Researcher: The target is an NmrA family transcriptional regulator from the Terrabacteria group, possibly just one domain of it, and the design is a 65-residue minibinder.

Target sequence: MENAVAGQEAVISALGPTRPPIPGMMETAARNIVAAMQKADIRRLISTTGAGVRDPQDQPKLIDHLMKGLLTLLAGEVLRDSAANVEILRASDLDWTIVRYPRLLDAPHTGKYRVGYIGKDSGSQLSRADGADFVLKELVQGKYIHQMPVVSY

Starting binder: QSEALNALLRFLFGYDEDEEDDDFDYADADIRGALARRTPDGLEITFFYFMANTGELRIQTKHFQ

Predicted structure:
């Protein structure tokens, strides 16, 4: 792989849990992605996850704690696997961005949404089209390297 | 809505407004990755789709301006 091309390349990872969930699949995928990117000398990673995975910059309010409690009760294994995936990516030397989505809607592309953290410039919904809009823009702009923003309305 | 946006929407979330030239169910793929590369003419994205239950892998490369 050419050095000039390697500096312009980015990997996008859009792992969701299987149905039924395979235990540890997301954690394993994170390890494999990091190893493959290091071998290929590709540094830029954009990965997606759910807003249930927390970041130290989050300022959760009472409702956010309640919603995480419910998610843990209903889908705790998936949440733990997603959190493990995130920890592996964050611990790597890659130029990672981890996009966190709230509840995704089938609604039109607007191009207008917030980028923030739980309890700080974030809401509970986003259209899938606007989720894709953020990733496309971040591929070009690289504004959120080593950050885990929530993208929402 | 640009071609690149539509391709990413399909890749990220499995929605497919157009069928490809084979019968692979891109909407149902379990494991998805892409490699994006800037080119002199725009953006090239190679999409990887893997079906865990069949072991099938599909690779598509698309160019956008």
């Amino acid at each position: 792989m050419e050095n000039a091309v390697a500096g312009q390349e980015a990997v996008i990872s859009a792992l969701g849990p299987t149905r039924p969930p395979i235990p540890g699949m997301m954690e394993t995928a994170a390890r494999n992605i990091v190893a493959a990117m290091q071998k290929a000398d590709i540094r830029r990673l954009i990965s997606t996850t759910g807003a249930g995975v927390r970041d130290p910059q989050d300022q959760p309010k009472l409702i956010d704690h309640l919603m995480k409690g419910l998610l843990t009760l209903l889908a705790g294994e998936v949440l733990r696997d997603s959190a493990a995936n995130v920890e592996i990516l964050r611990a790597s030397d890659l130029d990672w961005t981890i996009v966190r989505y709230p509840r995704l809607l089938d609604a039109p592309h607007t191009g207008k949404y917030r980028v923030g953290y739980i309890g700080k410039d974030s809401g509970s919904q986003l259209s899938r089209a606007d989720g894709a809009d953020f990733v496309l823009k971040e591929l070009v702009q690289g504004k959120y390297i080593h950050q885990m923003p929530v993208v929402s309305y | 809505q640009s071609e690149a946006l539509n391709a990413l929407l399909r890749f990220l979330f499995g929605y497919d407004e157009d069928e490809e030239d084979d019968d692979f169910d891109y909407a149902d793929a379990d494991i998805r990755g892409a490699l994006a590369r800037r080119t002199p003419d725009g953006l090239e994205i190679t999409f990887f789709y893997f079906m865990a239950n069949t072991g099938e892998l599909r690779i598509q490369t698309k160019h956008f301006q």

What does the site look like?

Modeller: The binder's first helix lies against a largely nonpolar target surface that includes Y101, L104 and the helix carrying A132, V135 and L136. Beside it, the binder's first strand pairs with a target strand through backbone hydrogen bonds to A10, I12 and A14. All structures and binding effects here are computed, not measured, and may be mistaken.

Researcher: Does the first trial, D28Q/L35F, make this a weaker binder?

Modeller: Not weaker, just about equivalent in the prediction, so the starting design remains the running best. Binder loop residue 28 gives up its salt bridge to target R19. On the strand, F35 rests against target E9 and I42, which leucine only grazes. A loss and a gain may cancel, or neither may matter much.

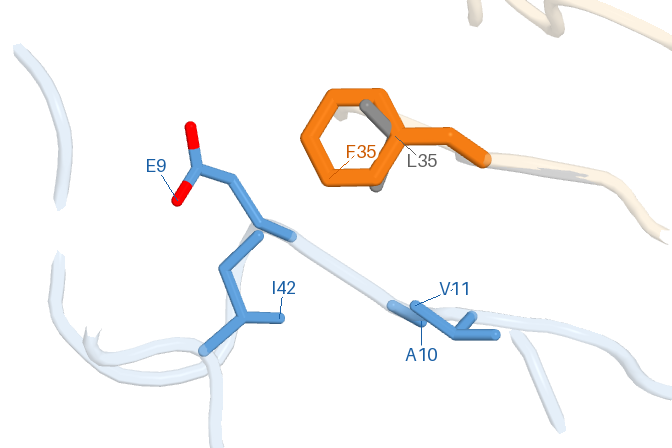
Binder L35F near target E9, A10, V11 and I42, with the old side chain gray, the new one orange and target residues blue. In every panel, a dashed line is a polar contact in that particular model; the description keeps to bonds found in a majority of the models.

Researcher: Is binding preserved with F13Q?

Modeller: No, predicted binding falls sharply. The binder's F13 ring nestles among target Y101, L104, R128 and G131, whereas the glutamine variant has no reliable bound arrangement. A polar amide is probably a poor substitute for a broad nonpolar ring there.

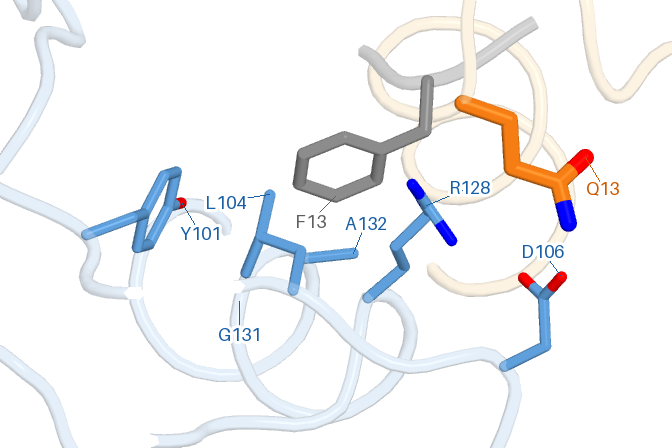
Binder F13Q with target Y101, L104, R128 and G131.

Researcher: Is S2K/L35W worth synthesizing if I want tighter binding?

Modeller: No, it is expected to bind worse. Binder S2 skims target L136, while K2 makes no lasting contact. W35 reaches target E9 and I42, as phenylalanine does, but binder L9 loses target A129. Either mutation could be responsible, and neither trial with a ring at 35 shows a benefit.

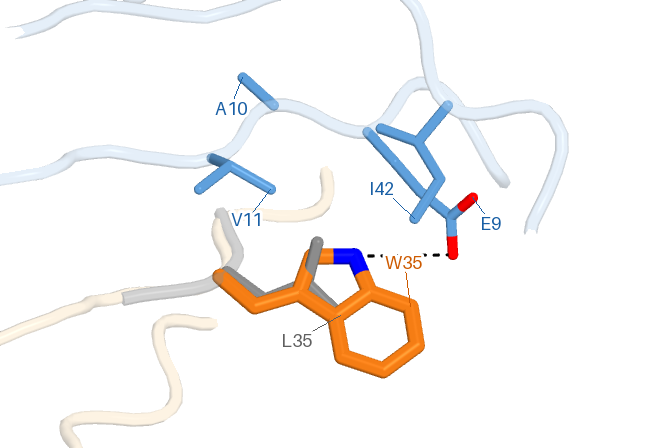
Binder L35W with target E9, A10, V11 and I42.

Researcher: Does L12D weaken binding?

Modeller: Yes, greatly, according to the prediction. Binder L12 sits on the helix against target A132 and V135, and with aspartate the complex cannot be placed with confidence. Burying a charge among nonpolar side chains is likely too costly.

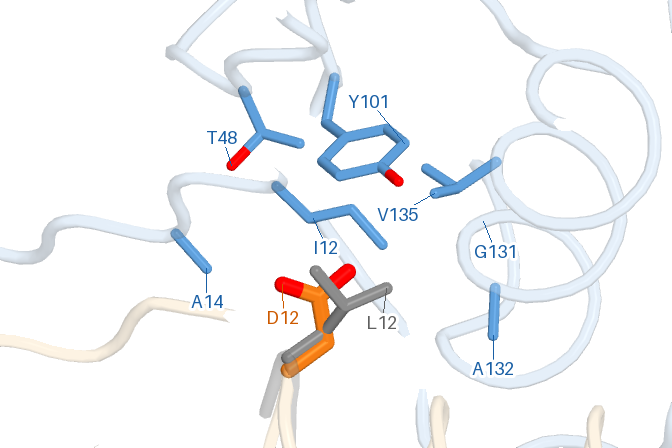
Binder L12D with target I12, A14, A132 and V135.

Researcher: Does binding survive A36E/R38S?

Modeller: No, it is predicted to be far weaker, again without a dependable bound structure. Binder A36 normally makes a backbone hydrogen bond to target A10 and touches L139, while binder R38 lies against target Q8. I suspect the charge beside that leucine, but the two mutations are not separated.

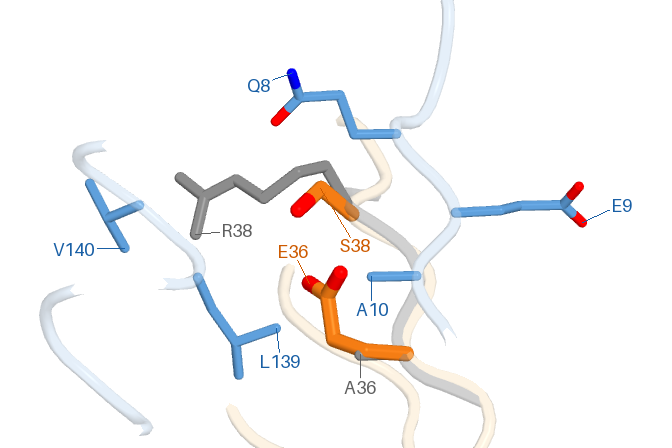
Binder A36E/R38S with target Q8, A10 and L139.

Researcher: Would G33L/A36V be worth making?

Modeller: Yes, likely: predicted binding improves, and this becomes the running best. Binder G33 hardly meets target I12, whereas leucine reaches target S13 and I33. Binder V36 keeps the backbone bond and the L139 contact, adding close contact with target A10 and I12. Binder R32 also settles against target A14, and R38 hydrogen-bonds to the backbone of target L139. Both new side chains plausibly fill spare room and suit a strand, though their shares are unknown.

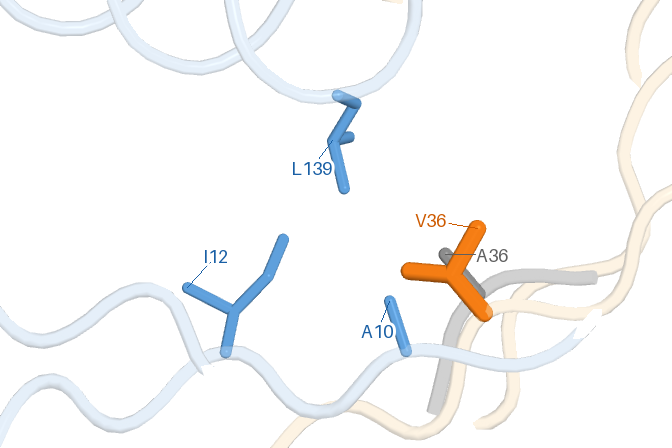
Binder A36V with target A10, I12 and L139.

Researcher: On that new background, is F13Y/V36S a weaker binder?

Modeller: Yes, much weaker in the model. Binder Y13 retains target L104 and R128 but loses Y101. Binder S36 keeps its backbone bond and touches target A10 and L139, but no longer I12. Each mutation brings a hydroxyl into nonpolar surroundings, and either or both may be the trouble.

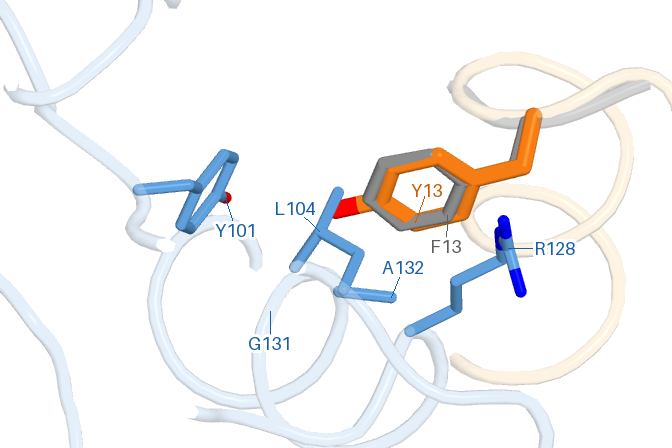
Binder F13Y with target Y101, L104 and R128.

Researcher: Is binding maintained in S2V/R32I?

Modeller: No, the computed loss is large. Binder position 2 gives up only its faint touch on target L136, and I32 keeps arginine's backbone bond and contact with target A14. The contacts don't explain this result.

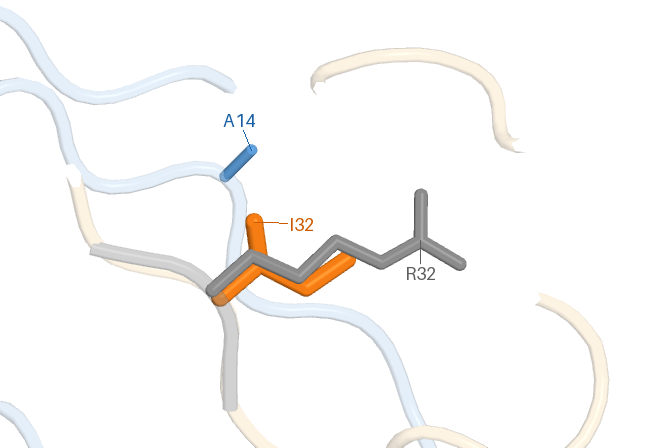
Binder R32I beside target A14.

Researcher: Should I make R38H for tighter binding?

Modeller: Probably not; predicted binding looks unchanged, so R38 stays. At this end of the binder strand, both residues hydrogen-bond to the backbones of target Q8 and L139. Histidine adds a backbone bond to target G7 and leans against V5 and Q8. Extra contacts at the edge need not bring extra affinity.

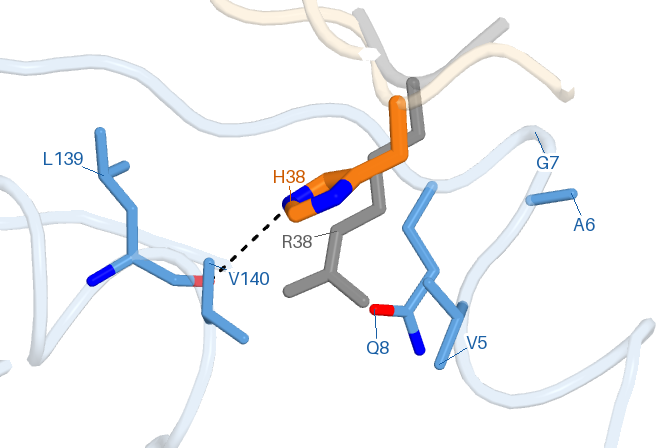
Binder R38H with target V5, G7, Q8 and L139.

Researcher: Does A4L make the binder weaker?

Modeller: Not weaker; stronger, in fact, by prediction, and it joins the running best. Both residues touch target L136 from the start of the binder helix, but leucine probably covers it more fully. Elsewhere, binder D30 gains target M25, while binder F11 loses target A14, A34 loses its close contact with target I12, and Y15 loses its hydrogen bond to target D106. The gain comes despite those losses.

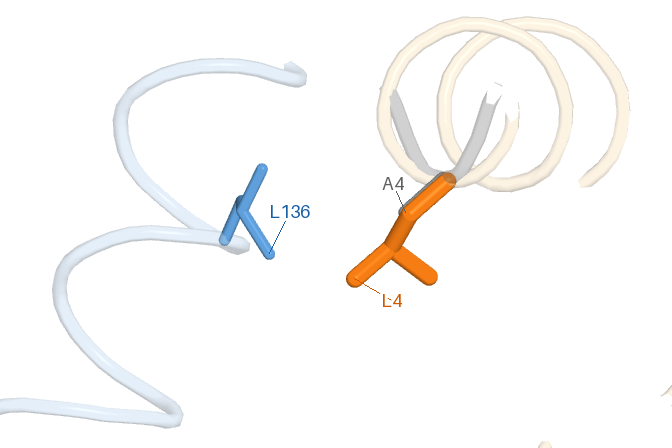
Binder A4L beside target L136.

Researcher: Is binding preserved in D28G/R32Y?

Modeller: No, it is predicted to be reduced. Binder G28 loses the salt bridge to target R19, while Y32 meets target A14 just as arginine does. That bridge also disappears in the roughly neutral D28Q/L35F trial, so it may not be the cause. Glycine's flexibility or the replacement of R32 could matter instead.

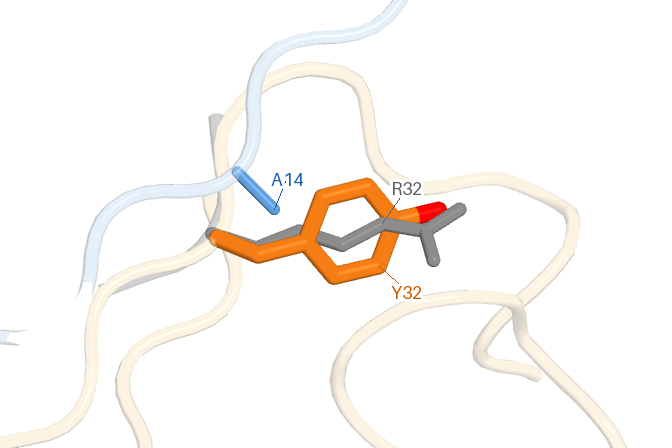
Binder R32Y beside target A14.

Researcher: Is D30S/L57S worth synthesizing?

Modeller: Yes, likely worth it: it is expected to bind better and becomes the running best. Binder S30 keeps aspartate's backbone bond to target G16 but lets go of T18 and M25. Binder I31 and A52 now meet target M25, and binder N53 meets T18. Position 57, on the binder's third strand, has no sustained target contact either way. The smaller, uncharged S30 may let its neighbours approach, though L57S could be acting through the fold.

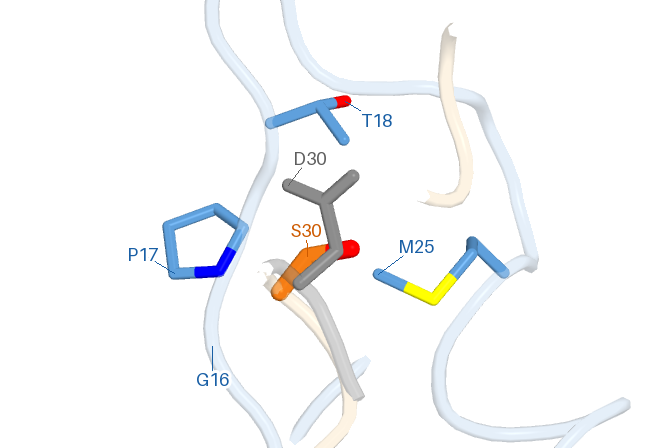
Binder D30S with target G16, P17, T18 and M25.

Researcher: Does L12Y/L33Y cost any affinity?

Modeller: Yes, it is modelled as a weaker binder. Binder Y12 keeps target V135 and reaches A14 and T48, but leaves A132. Binder Y33 adds target V11 to S13 and I33. Although several neighbours gain contacts, binder F13 loses target Y101. The bulkier rings may disturb the helix's seating, but I can't blame either alone.

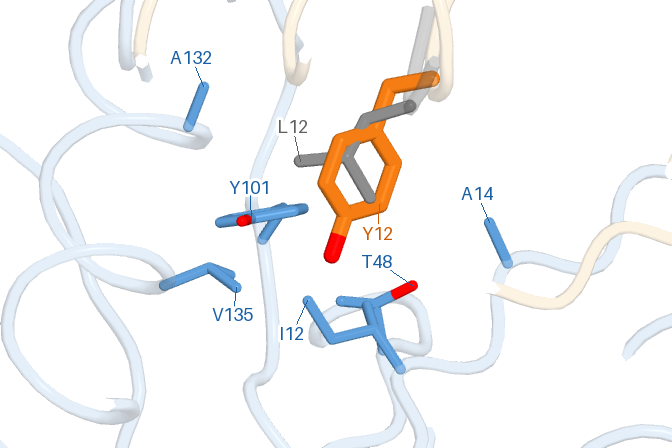
Binder L12Y with target A14, T48, A132 and V135.

Researcher: Does binding hold up with L12A?

Modeller: No, predicted binding drops. Binder A12 loses target A132 and V135 and only brushes A14. Binder F11 and S30 pick up target A14 and M25 respectively, while N53 loses target T18. Alanine probably leaves a gap. Together with the aspartate and tyrosine variants, this suggests the position needs a nonpolar side chain of about leucine's size.

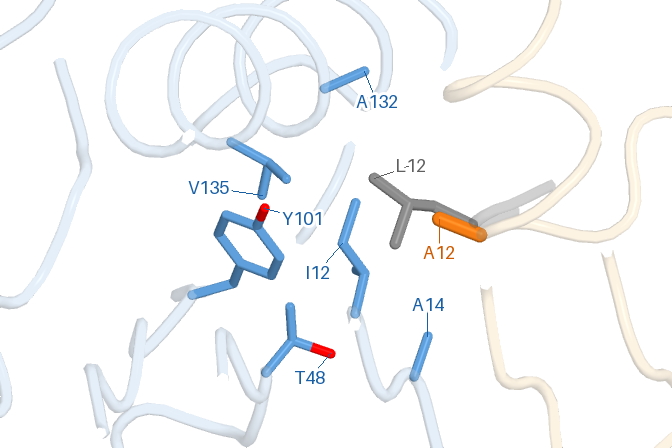
Binder L12A with target A14, A132 and V135.

Researcher: Is L4D/L9F a good candidate for tighter binding?

Modeller: No, it is expected to bind far worse. Binder D4 abandons target L136, while F9 retains leucine's contacts with target R128 and A129. Binder L8 and F13 gain contacts on the target helix, and N53 loses target T18. Given the benefit of A4L, losing that leucine is the likelier cause, though F9 may contribute.

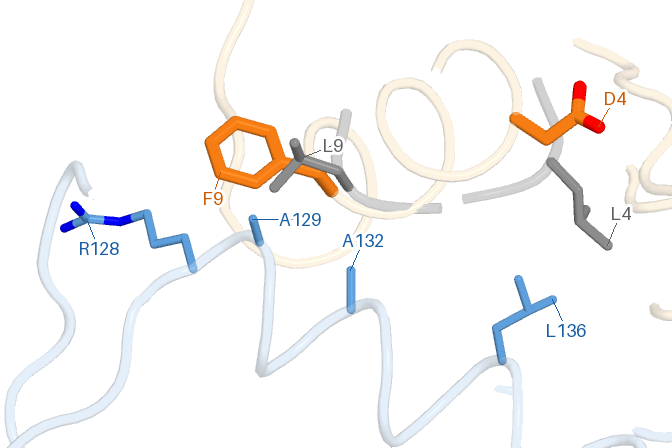
Binder L4D/L9F with target R128, A129, A132 and L136.

Researcher: Does R32L/N53S weaken the binder?

Modeller: Yes, that is the prediction. Binder L32 preserves the backbone bond and contact with target A14. In the binder loop, S53 loses target T18 and only just reaches I22. New contacts from binder L5 to target L136 and binder S30 to target M25 apparently don't compensate. The lost loop contact could matter, as could the missing arginine.

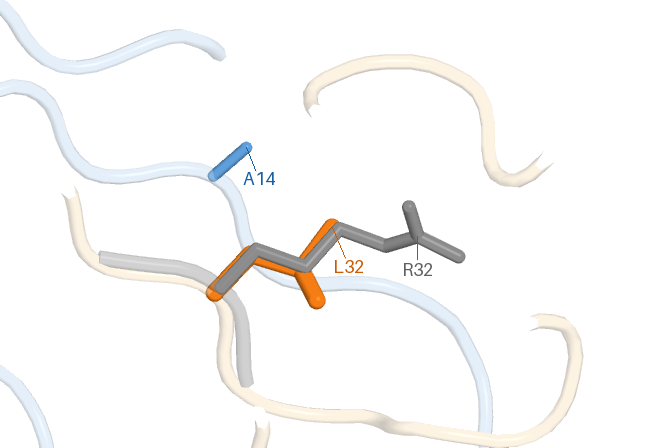
Binder R32L beside target A14.

Researcher: Is binding preserved with R32Y/L35Q?

Modeller: No, it is predicted to fall steeply. Binder Y32 again holds target A14. Binder Q35 hydrogen-bonds to target E9 and rests against I42, where leucine has only glancing contacts. Binder L5 gains target L136, and target M25 exchanges binder I31 for S30. These contacts hardly account for so large a drop. Every variant replacing R32 fares worse, but each also carries another mutation.

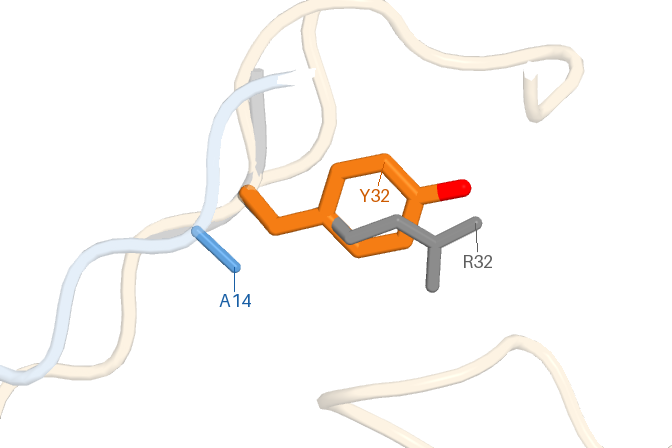
Binder R32Y, from the R32Y/L35Q variant, beside target A14.

Researcher: Which design comes out best overall?

Modeller: The one carrying A4L/D30S/G33L/A36V/L57S. It is predicted to bind far better than the start, with a confidently modelled interface.

Final binder: QSELLNALLRFLFGYDEDEEDDDFDYADASIRLALVRRTPDGLEITFFYFMANTGESRIQTKHFQ

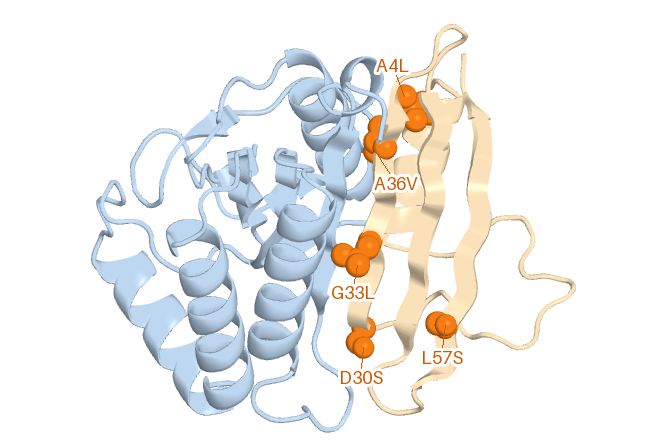
The final complex, with the target pale blue, the binder pale orange and side chains that differ from the start as orange spheres.

Researcher: So what does this target want from a binder?

Modeller: The predictions favor a nonpolar helix face beside a paired strand. On the binder helix, they favor L4 against target L136, L12 against target A132 and V135, and F13 among target Y101, L104 and R128. These three have the clearest support, from single mutations. Binder L5, L8, L9 and F11 complete that face.

On the strand, the predictions favor backbone bonds from binder positions 30, 32, 34, 36 and 38 to target G16, A14, I12, A10 and Q8. Moderately sized nonpolar residues suit binder 33 and 36, with leucine against target S13 and I33, and valine against target A10, I12 and L139. Small, neutral S30 goes with binder I31 and A52 reaching target M25, and N53 reaching target T18. Those preferences come from paired mutations, as does the case for keeping R32. Binder 38 accepts arginine or histidine.

The predictions argue against charged or polar side chains at binder 4, 12, 13 and 36, against shrinking L12, and against adding bulky rings merely to gain contacts.